The target is a PemK/MazF family toxin from Sphingomonas, part of a type II toxin-antitoxin system, and the binder is an antibody Fv with heavy and light chains, each numbered sequentially.

Target sequence: MALTRGDVVLVAEGKPRPVVIIQSDSLPTPDAVLICPLTSFLIDAPIYRPTIGPSATNGLIVTSQLMLDRVTPARRTRIDRAIGRLSDPDMERLALALIVLLDLVG

Starting design, the first working design: VH: EVQLVESGGGLVQPGGSLRLSCAASGFRFKLTSFHWVRQAPGKGLEWVASIIVVLGRSYYADSVKGRFTISADTSKNTAYLQMNSLRAEDTAVYYCARTDISTPAGWALDYWGQGTLVTVSS VL: DIQMTQSPSSLSASVGDRVTITCRASQSVSIMLAWYQQKPGKAPKLLIYSATKLLSGVPSRFSGSRSGTDFTLTISSLQPEDFATYYCQQYFDYPYTFGQGTKVEIK

The two are predicted to dock like this:
Amino acid sequence: MALTRGDVVLVAEGKPRPVVIIQSDSLPTPDAVLICPLTSFLIDAPIYRPTIGPSATNGLIVTSQLMLDRVTPARRTRIDRAIGRLSDPDMERLALALIVLLDLVG
Amino acid sequence: EVQLVESGGGLVQPGGSLRLSCAASGFRFKLTSFHWVRQAPGKGLEWVASIIVVLGRSYYADSVKGRFTISADTSKNTAYLQMNSLRAEDTAVYYCARTDISTPAGWALDYWGQGTLVTVSS
Amino acid sequence: DIQMTQSPSSLSASVGDRVTITCRASQSVSIMLAWYQQKPGKAPKLLIYSATKLLSGVPSRFSGSRSGTDFTLTISSLQPEDFATYYCQQYFDYPYTFGQGTKVEIK
């Protein structure tokens, strides 16, 4: 399965969980890919838990949050299927929040 | 204190060009997104363009695509709107507004400039 | 494109009245909805973000609510300084769009 940055996919490691592929398409790694988990358990933490609204495009059925504090590799063999893609504004929100969280601009 | 100061408005003939400036101070320019919102006389608000400065990504309303260009210069802490091929329907007050993810307002337009008037008339 | 339909277009009310303004999105915008106040000759000011959250420094008589794609701005006890035009705005997806505005006039 071809995986692209911004894809919303299901990972079957324990409970099935939606995640976003965040790894650059130009920097592939052999066994795993960096992902950001999605959760429907919402908290008031707008920078490291940005809210993503459900849409037909992203394949989510409930309001979810990106877990930017839980970026982790996922084995490629554990990725079940793509369910959608994040919209452009949601990808920009993810990128900017991650820059702030990791203090990449100082 | 946060300040956004627009300049560059004026009277221009149809087909002409203007460049609007939005001088920013009192916050970290590079971590900010800038938005141009216009208001025709006696009318409501219309989003025109946005730029996410650190990502270099820009977005435009369909009514201005191909004619307007939003940009930012981090060395001058200034956002710009280059307006080409101006039409009568572009006549409006143009506001510069920002979003700053590090504030509680997050992705909303929490500060607005005073506006600059653009009049497109023969 | 996501259309924001705002109602009423205008209203007149007395000081102390409860005022309700509604805004309906043509499709889901999640909680990504803001309310702005604009006085004549001035720039808009942010009142409410994330559909329900009051910006610091905004009087507590202002509140926002959401039911699906229907959003409401409420002024619990109208004051003379609340004479203005109010706009909703979605920031869920591009193009960002505003409602047509609601002019609130003091009777």

The structures and the effects on binding described here are all computed, presumably reasonable guesses from a structure prediction model, and none of them is a measured result.

Problem: For the heavy Arg28→His/Leu31→Ala variant, with both substitutions in CDR-H1, indicate the direction of any predicted change in binding to the target.

Solution: Predicted binding deteriorates, so the working design stays as it is. There, heavy Leu31 packs against target Val105, while heavy Arg28 only grazes target Val105 and Gly106. The variant's interface is not placed with confidence, so its new contacts cannot be read. Ala is much smaller than Leu, and lost apolar surface against Val105 is a likely cost, though the two substitutions are not separated.

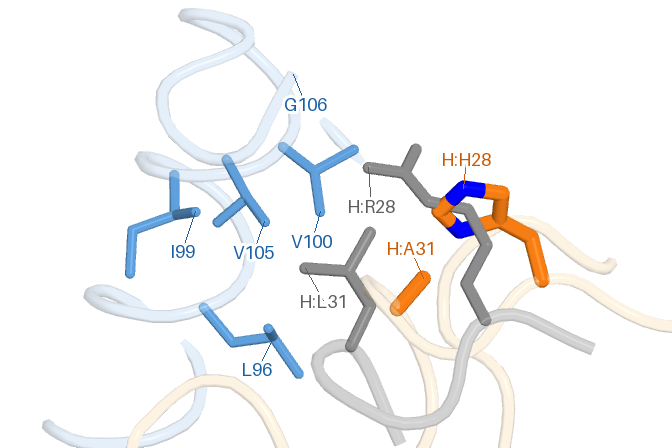
Heavy Leu31→Ala and Arg28→His, old side chains gray and new ones orange, with target Leu96, Ile99, Val100, Val105 and Gly106 in blue. Only one of the repeated predictions is pictured each time, with dashes for its possible hydrogen bonds; some don't hold up in repeat predictions, and the text doesn't count them.

Problem: Is the light Tyr96→Arg variant, changed in CDR-L3, predicted to strengthen or weaken binding to the target?

Solution: Neither; predicted binding stays about the same, and the working design is kept. Tyr96 hydrogen-bonds to target Arg93, whereas the new Arg puts a second positive charge near that residue. This looks unfavorable, yet no loss is predicted. Light Phe92 gains a backbone hydrogen bond to Arg93 but gives up its packing on target Gly53, and such shifts may offset the clash of charge.

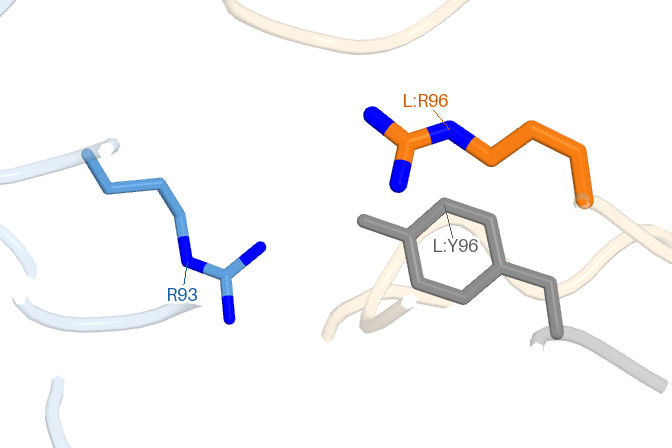
Light Tyr96→Arg beside target Arg93.

Problem: Does heavy Arg28→Leu, in CDR-H1, reduce the binder's predicted affinity for the target?

Solution: No, the predicted affinity seems steady, and the working design does not change. Arg28 makes only slight contact with target Val105 and Gly106, and Leu28 makes no lasting contact at all. The likely reason for the flat result is that there is little here to lose.

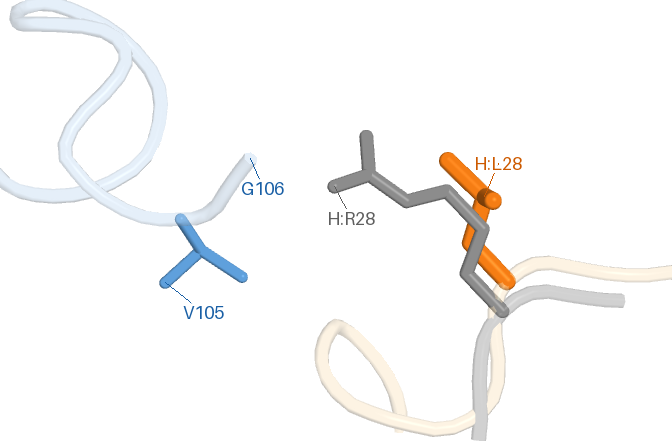
Heavy Arg28→Leu near target Val105 and Gly106.

Problem: When you have a moment, I would like to know how the heavy Arg57→Leu/light Lys53→Arg/light Phe92→Trp/light Asp93→Pro variant compares with the working design in its predicted affinity for the target. The positions lie in CDR-H2, CDR-L2 and, for the last two, CDR-L3.

Solution: It falls far short of the working design, which is retained. Before the change, light Lys53 forms a salt bridge with target Asp44, light Phe92 packs on target Gly53, heavy Arg57 lightly touches target Glu92, and light Asp93 lightly touches target Ser87 and Pro89. The variant has no reliably modelled interface to compare. Replacing Arg57 removes a positive charge near acidic Glu92, which may contribute, but four substitutions arrive together and none can be blamed alone.

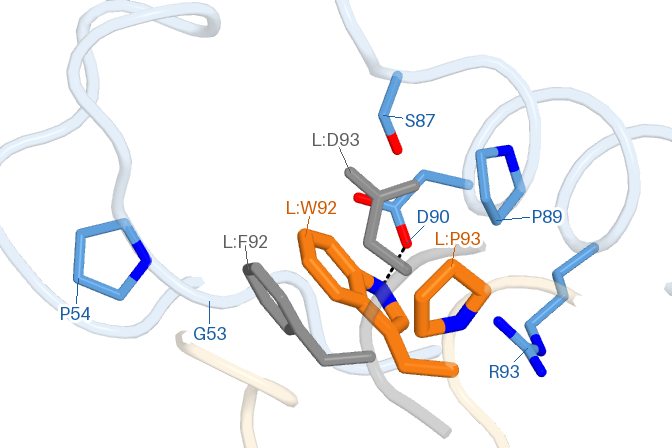
Light Phe92→Trp and Asp93→Pro, with target Gly53, Pro54, Ser87, Pro89, Asp90 and Arg93.

Problem: For the heavy Lys30→Met/light Ile31→Ser/light Tyr94→Met/light Tyr96→Glu variant, indicate the direction of any predicted change in binding to the target. These sit in CDR-H1, CDR-L1 and, for the last pair, CDR-L3.

Solution: Predicted binding deteriorates by a large margin, and the working design stands. In it, light Ile31 packs on target Thr51, light Tyr94 on target Pro89, and light Tyr96 hydrogen-bonds to target Arg93; heavy Lys30 just reaches target Val105. The model gives no trustworthy placement for the replacements. Ser31 is smaller and more polar than Ile, so lost apolar surface is one plausible factor among the four.

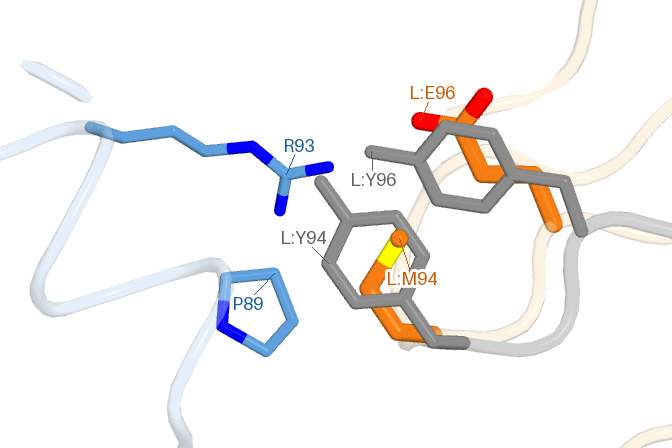
Light Tyr94→Met and Tyr96→Glu, the variant laid onto the earlier design's pose, with target Pro89 and Arg93.

Problem: Is the heavy Ile101→Phe variant, changed in CDR-H3, predicted to strengthen or weaken binding to the target?

Solution: It is predicted to strengthen it, and Phe101 is carried forward in a new working design. Ile101 packs on target Leu96, Ala97 and Val100, while Phe101 packs on Leu96 alone. Heavy Leu55 also moves its packing from target Glu92 and Ala95 to Leu96. The contact list is shorter at position 101, so it does not account for the gain; a larger aromatic face against Leu96 is a possible reason.

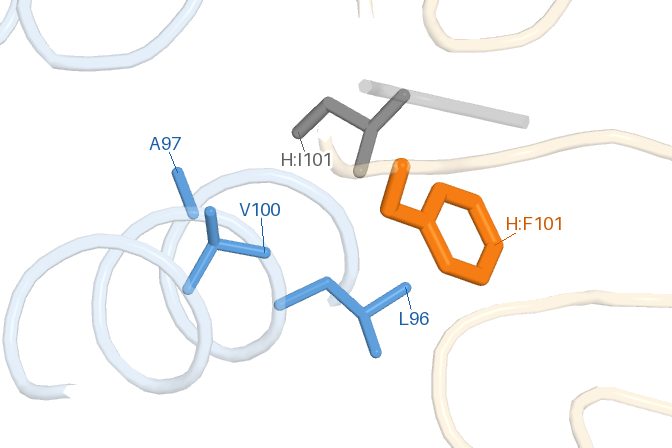
Heavy Ile101→Phe, with target Leu96, Ala97 and Val100.

Problem: Does light Ile31→Thr/Met32→Gln, in CDR-L1, reduce the binder's predicted affinity for the target?

Solution: Yes, the predicted affinity seems to fall greatly, and the working design is unchanged. Its Met32 packs on target Arg93, and its Ile31 touches target Thr51 only slightly. Neither replacement is confidently positioned. Both new side chains are more polar, and the loss of apolar surface may matter, but the pair cannot be split.

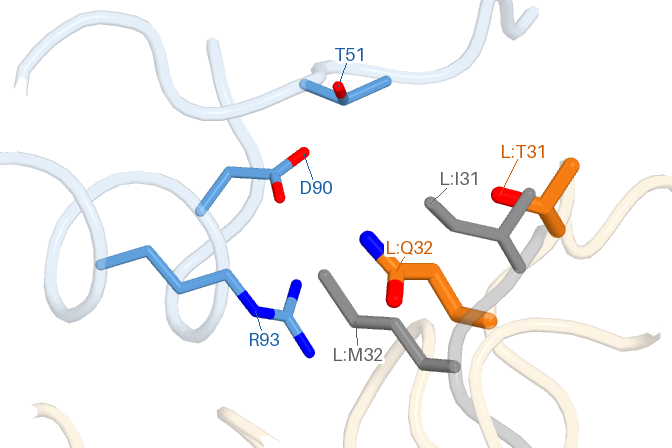
Light Met32→Gln and Ile31→Thr, with target Thr51, Asp90 and Arg93.

Problem: When you have a moment, I would like to know how the heavy Tyr59→Phe/heavy Phe101→Tyr/light Ser30→Phe/light Asp93→Glu variant compares with the working design in its predicted affinity for the target. The positions lie in CDR-H2, CDR-H3, CDR-L1 and CDR-L3.

Solution: It falls short of the working design, which remains in place. There, heavy Tyr59 hydrogen-bonds to and packs on target Glu92, heavy Phe101 packs on target Leu96, light Asp93 packs on target Pro89, and light Ser30 brushes target Gly53. The variant's own contacts are too uncertain to read. Phe59 lacks the hydroxyl of Tyr and cannot replace its hydrogen bond, a likely cost, though the other three substitutions may share it.

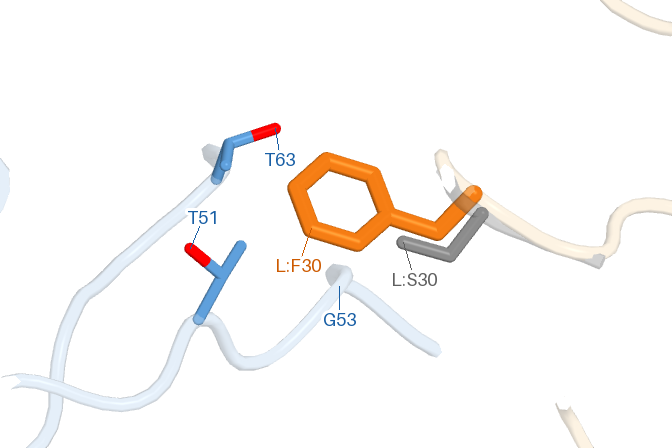
Light Ser30→Phe, the variant laid onto the earlier design's pose, with target Thr51, Gly53 and Thr63.

Problem: For the heavy Arg28→Pro/Leu31→Ile variant, with both substitutions in CDR-H1, indicate the direction of any predicted change in binding to the target.

Solution: Predicted binding deteriorates, and the working design is kept. In its current model, Arg28 forms a salt bridge with target Asp103, which uncharged Pro28 cannot do. Leu31 packs on target Val105, but Ile31 merely skims it. Light Met32 also stops packing on target Arg93. The lost charge pair and the thinner apolar contact are both plausible causes, and they are not separated.

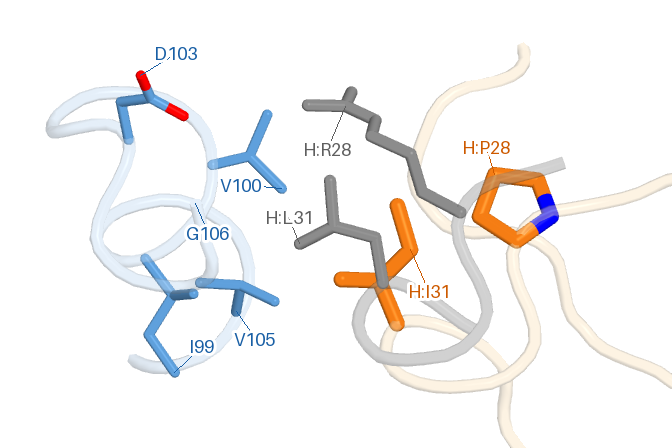
Heavy Leu31→Ile and Arg28→Pro, with target Ile99, Val100, Asp103, Val105 and Gly106.

Problem: Is the heavy Leu55→Phe variant, changed in CDR-H2, predicted to strengthen or weaken binding to the target?

Solution: Neither; predicted binding stays about the same, and Leu55 remains in the working design. Leu55 packs on target Leu96, while the larger Phe55 packs on Ala95, Leu96 and Ile99. The contacts do not explain why this wider reach brings no predicted gain.

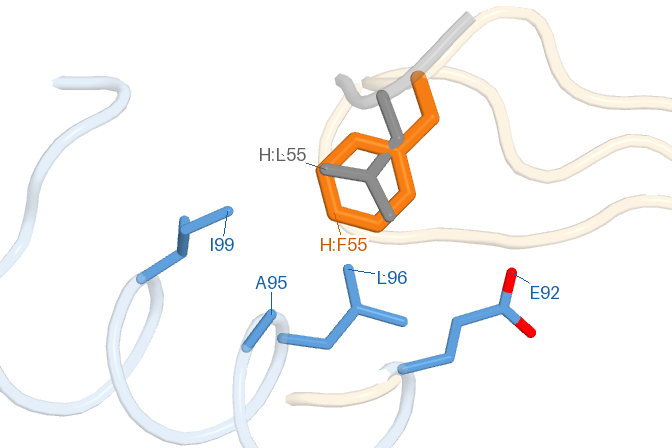
Heavy Leu55→Phe, with target Glu92, Ala95, Leu96 and Ile99.

Problem: Does light Tyr91→Phe, in CDR-L3, reduce the binder's predicted affinity for the target?

Solution: No, the predicted affinity seems steady, and the working design keeps Tyr91. That residue makes only slight contact with target Arg93; Phe91 forms a backbone hydrogen bond to it. Meanwhile light Phe92 loses its own backbone hydrogen bond to Arg93. The hydroxyl of Tyr91 is probably dispensable, since removing it costs nothing in the prediction.

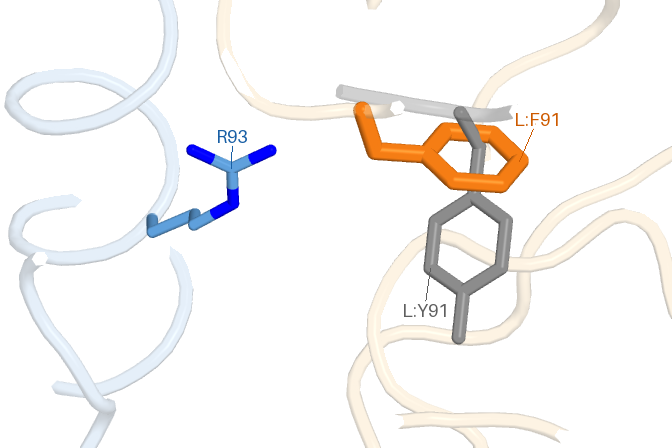
Light Tyr91→Phe beside target Arg93.

Problem: When you have a moment, I would like to know how the heavy Leu55→Ile/light Met32→Tyr variant compares with the working design in its predicted affinity for the target. The positions lie in CDR-H2 and CDR-L1.

Solution: It outperforms the working design by a large margin, and both substitutions are carried forward. Met32 packs on target Arg93. Tyr32 keeps that packing, hydrogen-bonds to Arg93, and uses its side chain to hydrogen-bond to the backbone of target Thr51. Ile55, by contrast, loses the packing of Leu55 on target Leu96. Tyr32, both aromatic and polar, is the likelier source of the gain, but the pair is not tested apart.

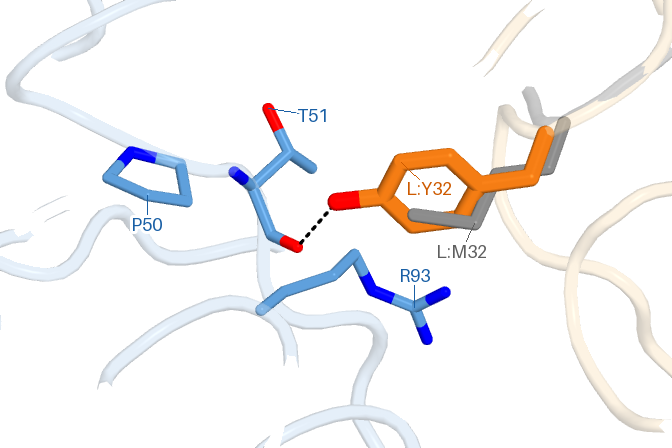
Light Met32→Tyr, with target Pro50, Thr51 and Arg93.

Problem: For the light Ser30→Val/Phe92→Tyr variant, changed in CDR-L1 and CDR-L3, indicate the direction of any predicted change in binding to the target.

Solution: Predicted binding improves, and both substitutions join the working design. Ser30 lightly touches target Thr51 and Gly53, whereas Val30 packs on Gly53. Tyr92 retains the packing of Phe92 on target Pro89 and Arg93 and its backbone hydrogen bond to Arg93. It adds hydrogen bonds to target Ser87 and Asp90. The added hydroxyl suits this polar patch and may help, with Val30 as a possible partner.

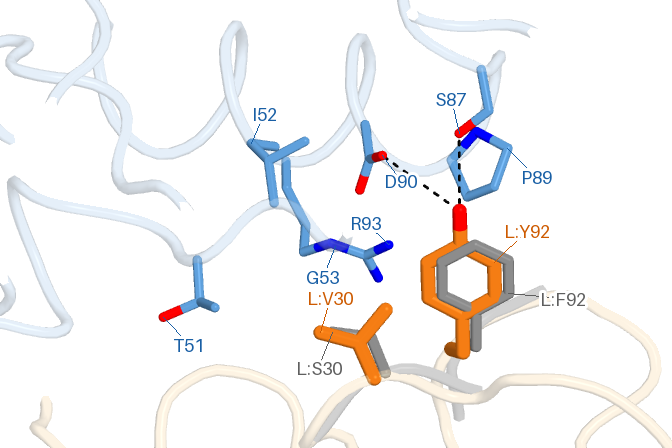
Light Phe92→Tyr and Ser30→Val, with target Thr51, Ile52, Gly53, Ser87, Pro89, Asp90 and Arg93.

Problem: Is the heavy Thr103→Val/light Ile31→Thr/light Tyr32→Phe/light Tyr92→Phe variant predicted to strengthen or weaken binding to the target? The positions lie in CDR-H3, CDR-L1 twice, and CDR-L3.

Solution: It is predicted to weaken it, and the working design holds. Heavy position 103 touches target Ile47 only slightly before and after. Thr31 loses the packing of Ile31 on target Thr51. Phe32 still packs on target Arg93 but drops the hydrogen bond to the Thr51 backbone, and Phe92 keeps only its backbone hydrogen bond to Arg93. Losing two Tyr hydroxyls is a reasonable explanation, though not an isolated one.

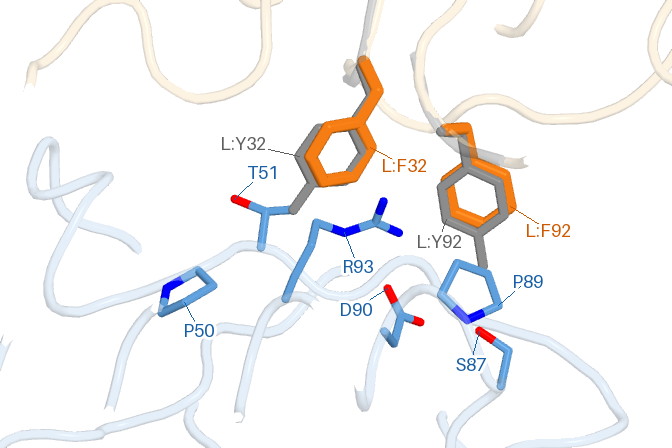
Light Tyr92→Phe and Tyr32→Phe, with target Pro50, Thr51, Ser87, Pro89, Asp90 and Arg93.

Problem: Does heavy Lys30→Leu/Thr32→Ala/Ile55→Leu/Trp107→Tyr reduce the binder's predicted affinity for the target? The first two positions are in CDR-H1, the others in CDR-H2 and CDR-H3.

Solution: No, the predicted affinity seems to increase, and all four substitutions enter the working design. Leu30 packs on target Val105 as Lys30 does, and position 32 has no lasting target contact either way. Leu55 regains packing on target Leu96. Tyr107 keeps the packing of Trp107 on target Arg93 and adds a side-chain hydrogen bond to the Arg93 backbone. These two new contacts may explain the gain, but the credit cannot be divided.

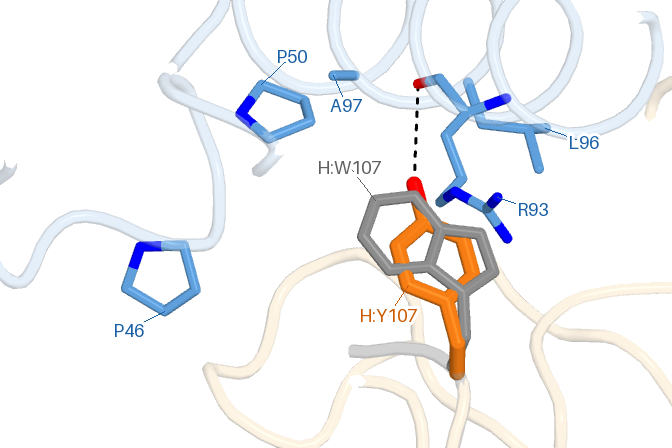
Heavy Trp107→Tyr, with target Pro46, Pro50, Arg93, Leu96 and Ala97.

Problem: When you have a moment, I would like to know how the heavy Arg57→Tyr/light Asp93→Phe variant compares with the working design in its predicted affinity for the target. The positions lie in CDR-H2 and CDR-L3.

Solution: It falls short of the working design, which is not replaced. Arg57 forms a salt bridge with target Glu92, but Tyr57 only grazes that residue. Light position 93 packs on target Pro89 with either side chain. Heavy Tyr59 also loses its packing on Glu92. The missing positive charge opposite Glu92 is the likeliest reason, although Phe93 may play a part.

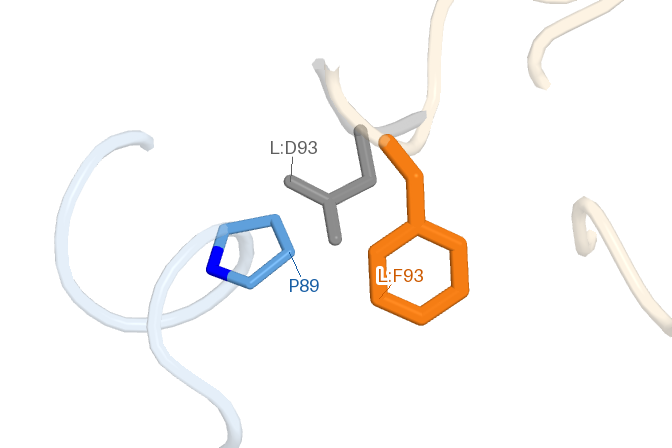
Light Asp93→Phe beside target Pro89.

Problem: For the light Tyr91→Phe variant, the CDR-L3 substitution now placed in the updated working design, indicate the direction of any predicted change in binding to the target.

Solution: There is no directional change in the prediction, and Tyr91 stays. Both side chains make only slight contact with target Arg93. Around them, light Tyr94 gains a hydrogen bond to target Glu92, while heavy Tyr107 loses the one to the Arg93 backbone and light Tyr92 loses the one to target Ser87. The Tyr91 hydroxyl again appears dispensable.

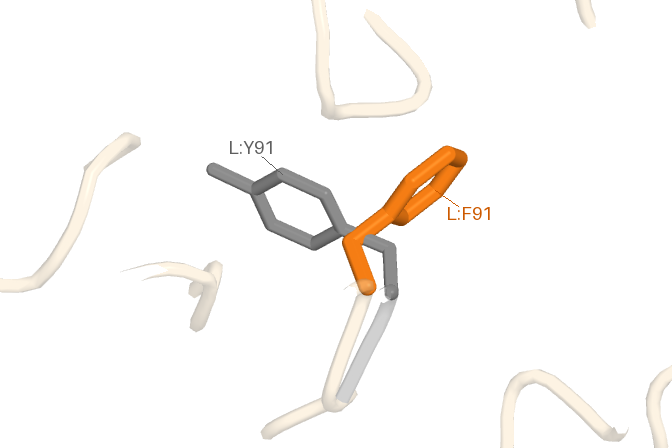
Light Tyr91→Phe, with no target residue close enough to be drawn.

Problem: Is the heavy Ser33→Gly/light Ile31→Asp variant, changed in CDR-H1 and CDR-L1, predicted to strengthen or weaken binding to the target?

Solution: It is predicted to weaken it, so the working design remains. Heavy position 33 has no lasting target contact before or after. Light Ile31 packs on target Thr51, and Asp31 does not. Heavy Tyr107 also loses its hydrogen bond to the Arg93 backbone, while heavy Leu55 gains packing on target Glu92. Swapping an apolar side chain for a charged one is a plausible cause, though Gly33 is not ruled out.

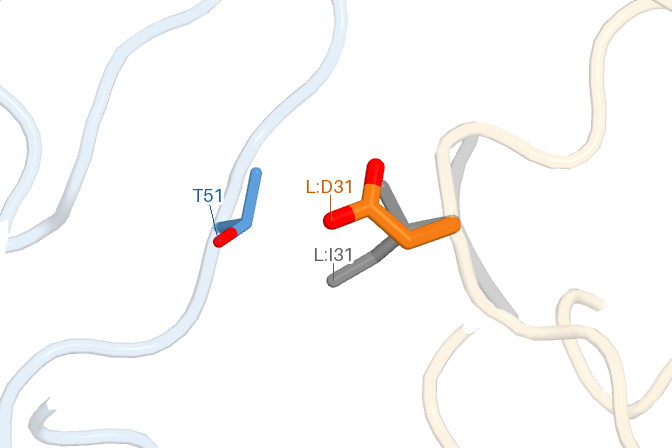
Light Ile31→Asp beside target Thr51.

The overall best is the working design that took in heavy Leu30, Ala32, Leu55 and Tyr107, and it is predicted to bind far better than the starting design.

Best design: VH: EVQLVESGGGLVQPGGSLRLSCAASGFRFLLASFHWVRQAPGKGLEWVASIIVVLGRSYYADSVKGRFTISADTSKNTAYLQMNSLRAEDTAVYYCARTDFSTPAGYALDYWGQGTLVTVSS VL: DIQMTQSPSSLSASVGDRVTITCRASQSVVIYLAWYQQKPGKAPKLLIYSATKLLSGVPSRFSGSRSGTDFTLTISSLQPEDFATYYCQQYYDYPYTFGQGTKVEIK

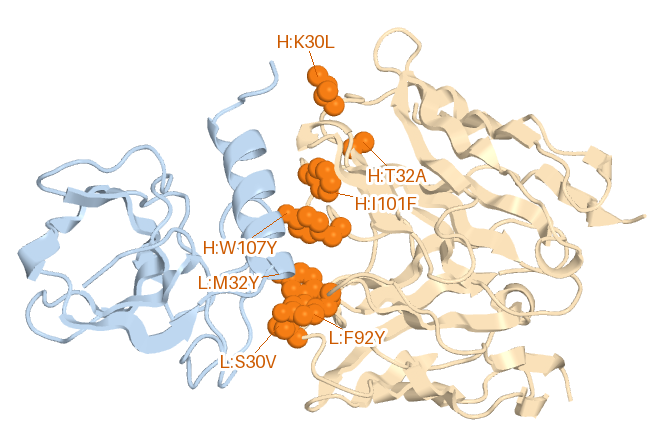
The whole final complex, target pale blue and binder pale orange, with side chains that differ from the start as orange spheres.

Problem: What does this target want from a binder?

Solution: The predictions favor a light chain that surrounds target Arg93 with Tyr at positions 32 and 92, where aromatic packing and hydrogen bonds combine. Light position 31 favors apolar Ile against target Thr51; Ser, Thr and Asp all appear in weaker variants, though always with other substitutions. Val suits light position 30 beside Gly53.

On the heavy chain, the predictions favor apolar Leu31 near target Val105, Phe101 against Leu96, and Tyr107 at Arg93. Phe101 is the one gain tested alone. Leu55 also packs on Leu96, but Phe does about as well there. Arg57 and Tyr59 address acidic Glu92, and variants lacking either one fare worse in company with other changes. Light Lys53 pairs with target Asp44, but its only replacement, Arg, comes in a crowded variant, so its importance remains open. Arg28 is also uncertain: Leu is tolerated in the starting design, while Pro appears in a weaker variant after a salt bridge to Asp103 is modelled.

It seems wise to avoid polar side chains at light position 31, loss of the hydroxyls at light 32 and 92, and loss of positive charge at heavy 57. The hydroxyl of light Tyr91 can go at no predicted cost.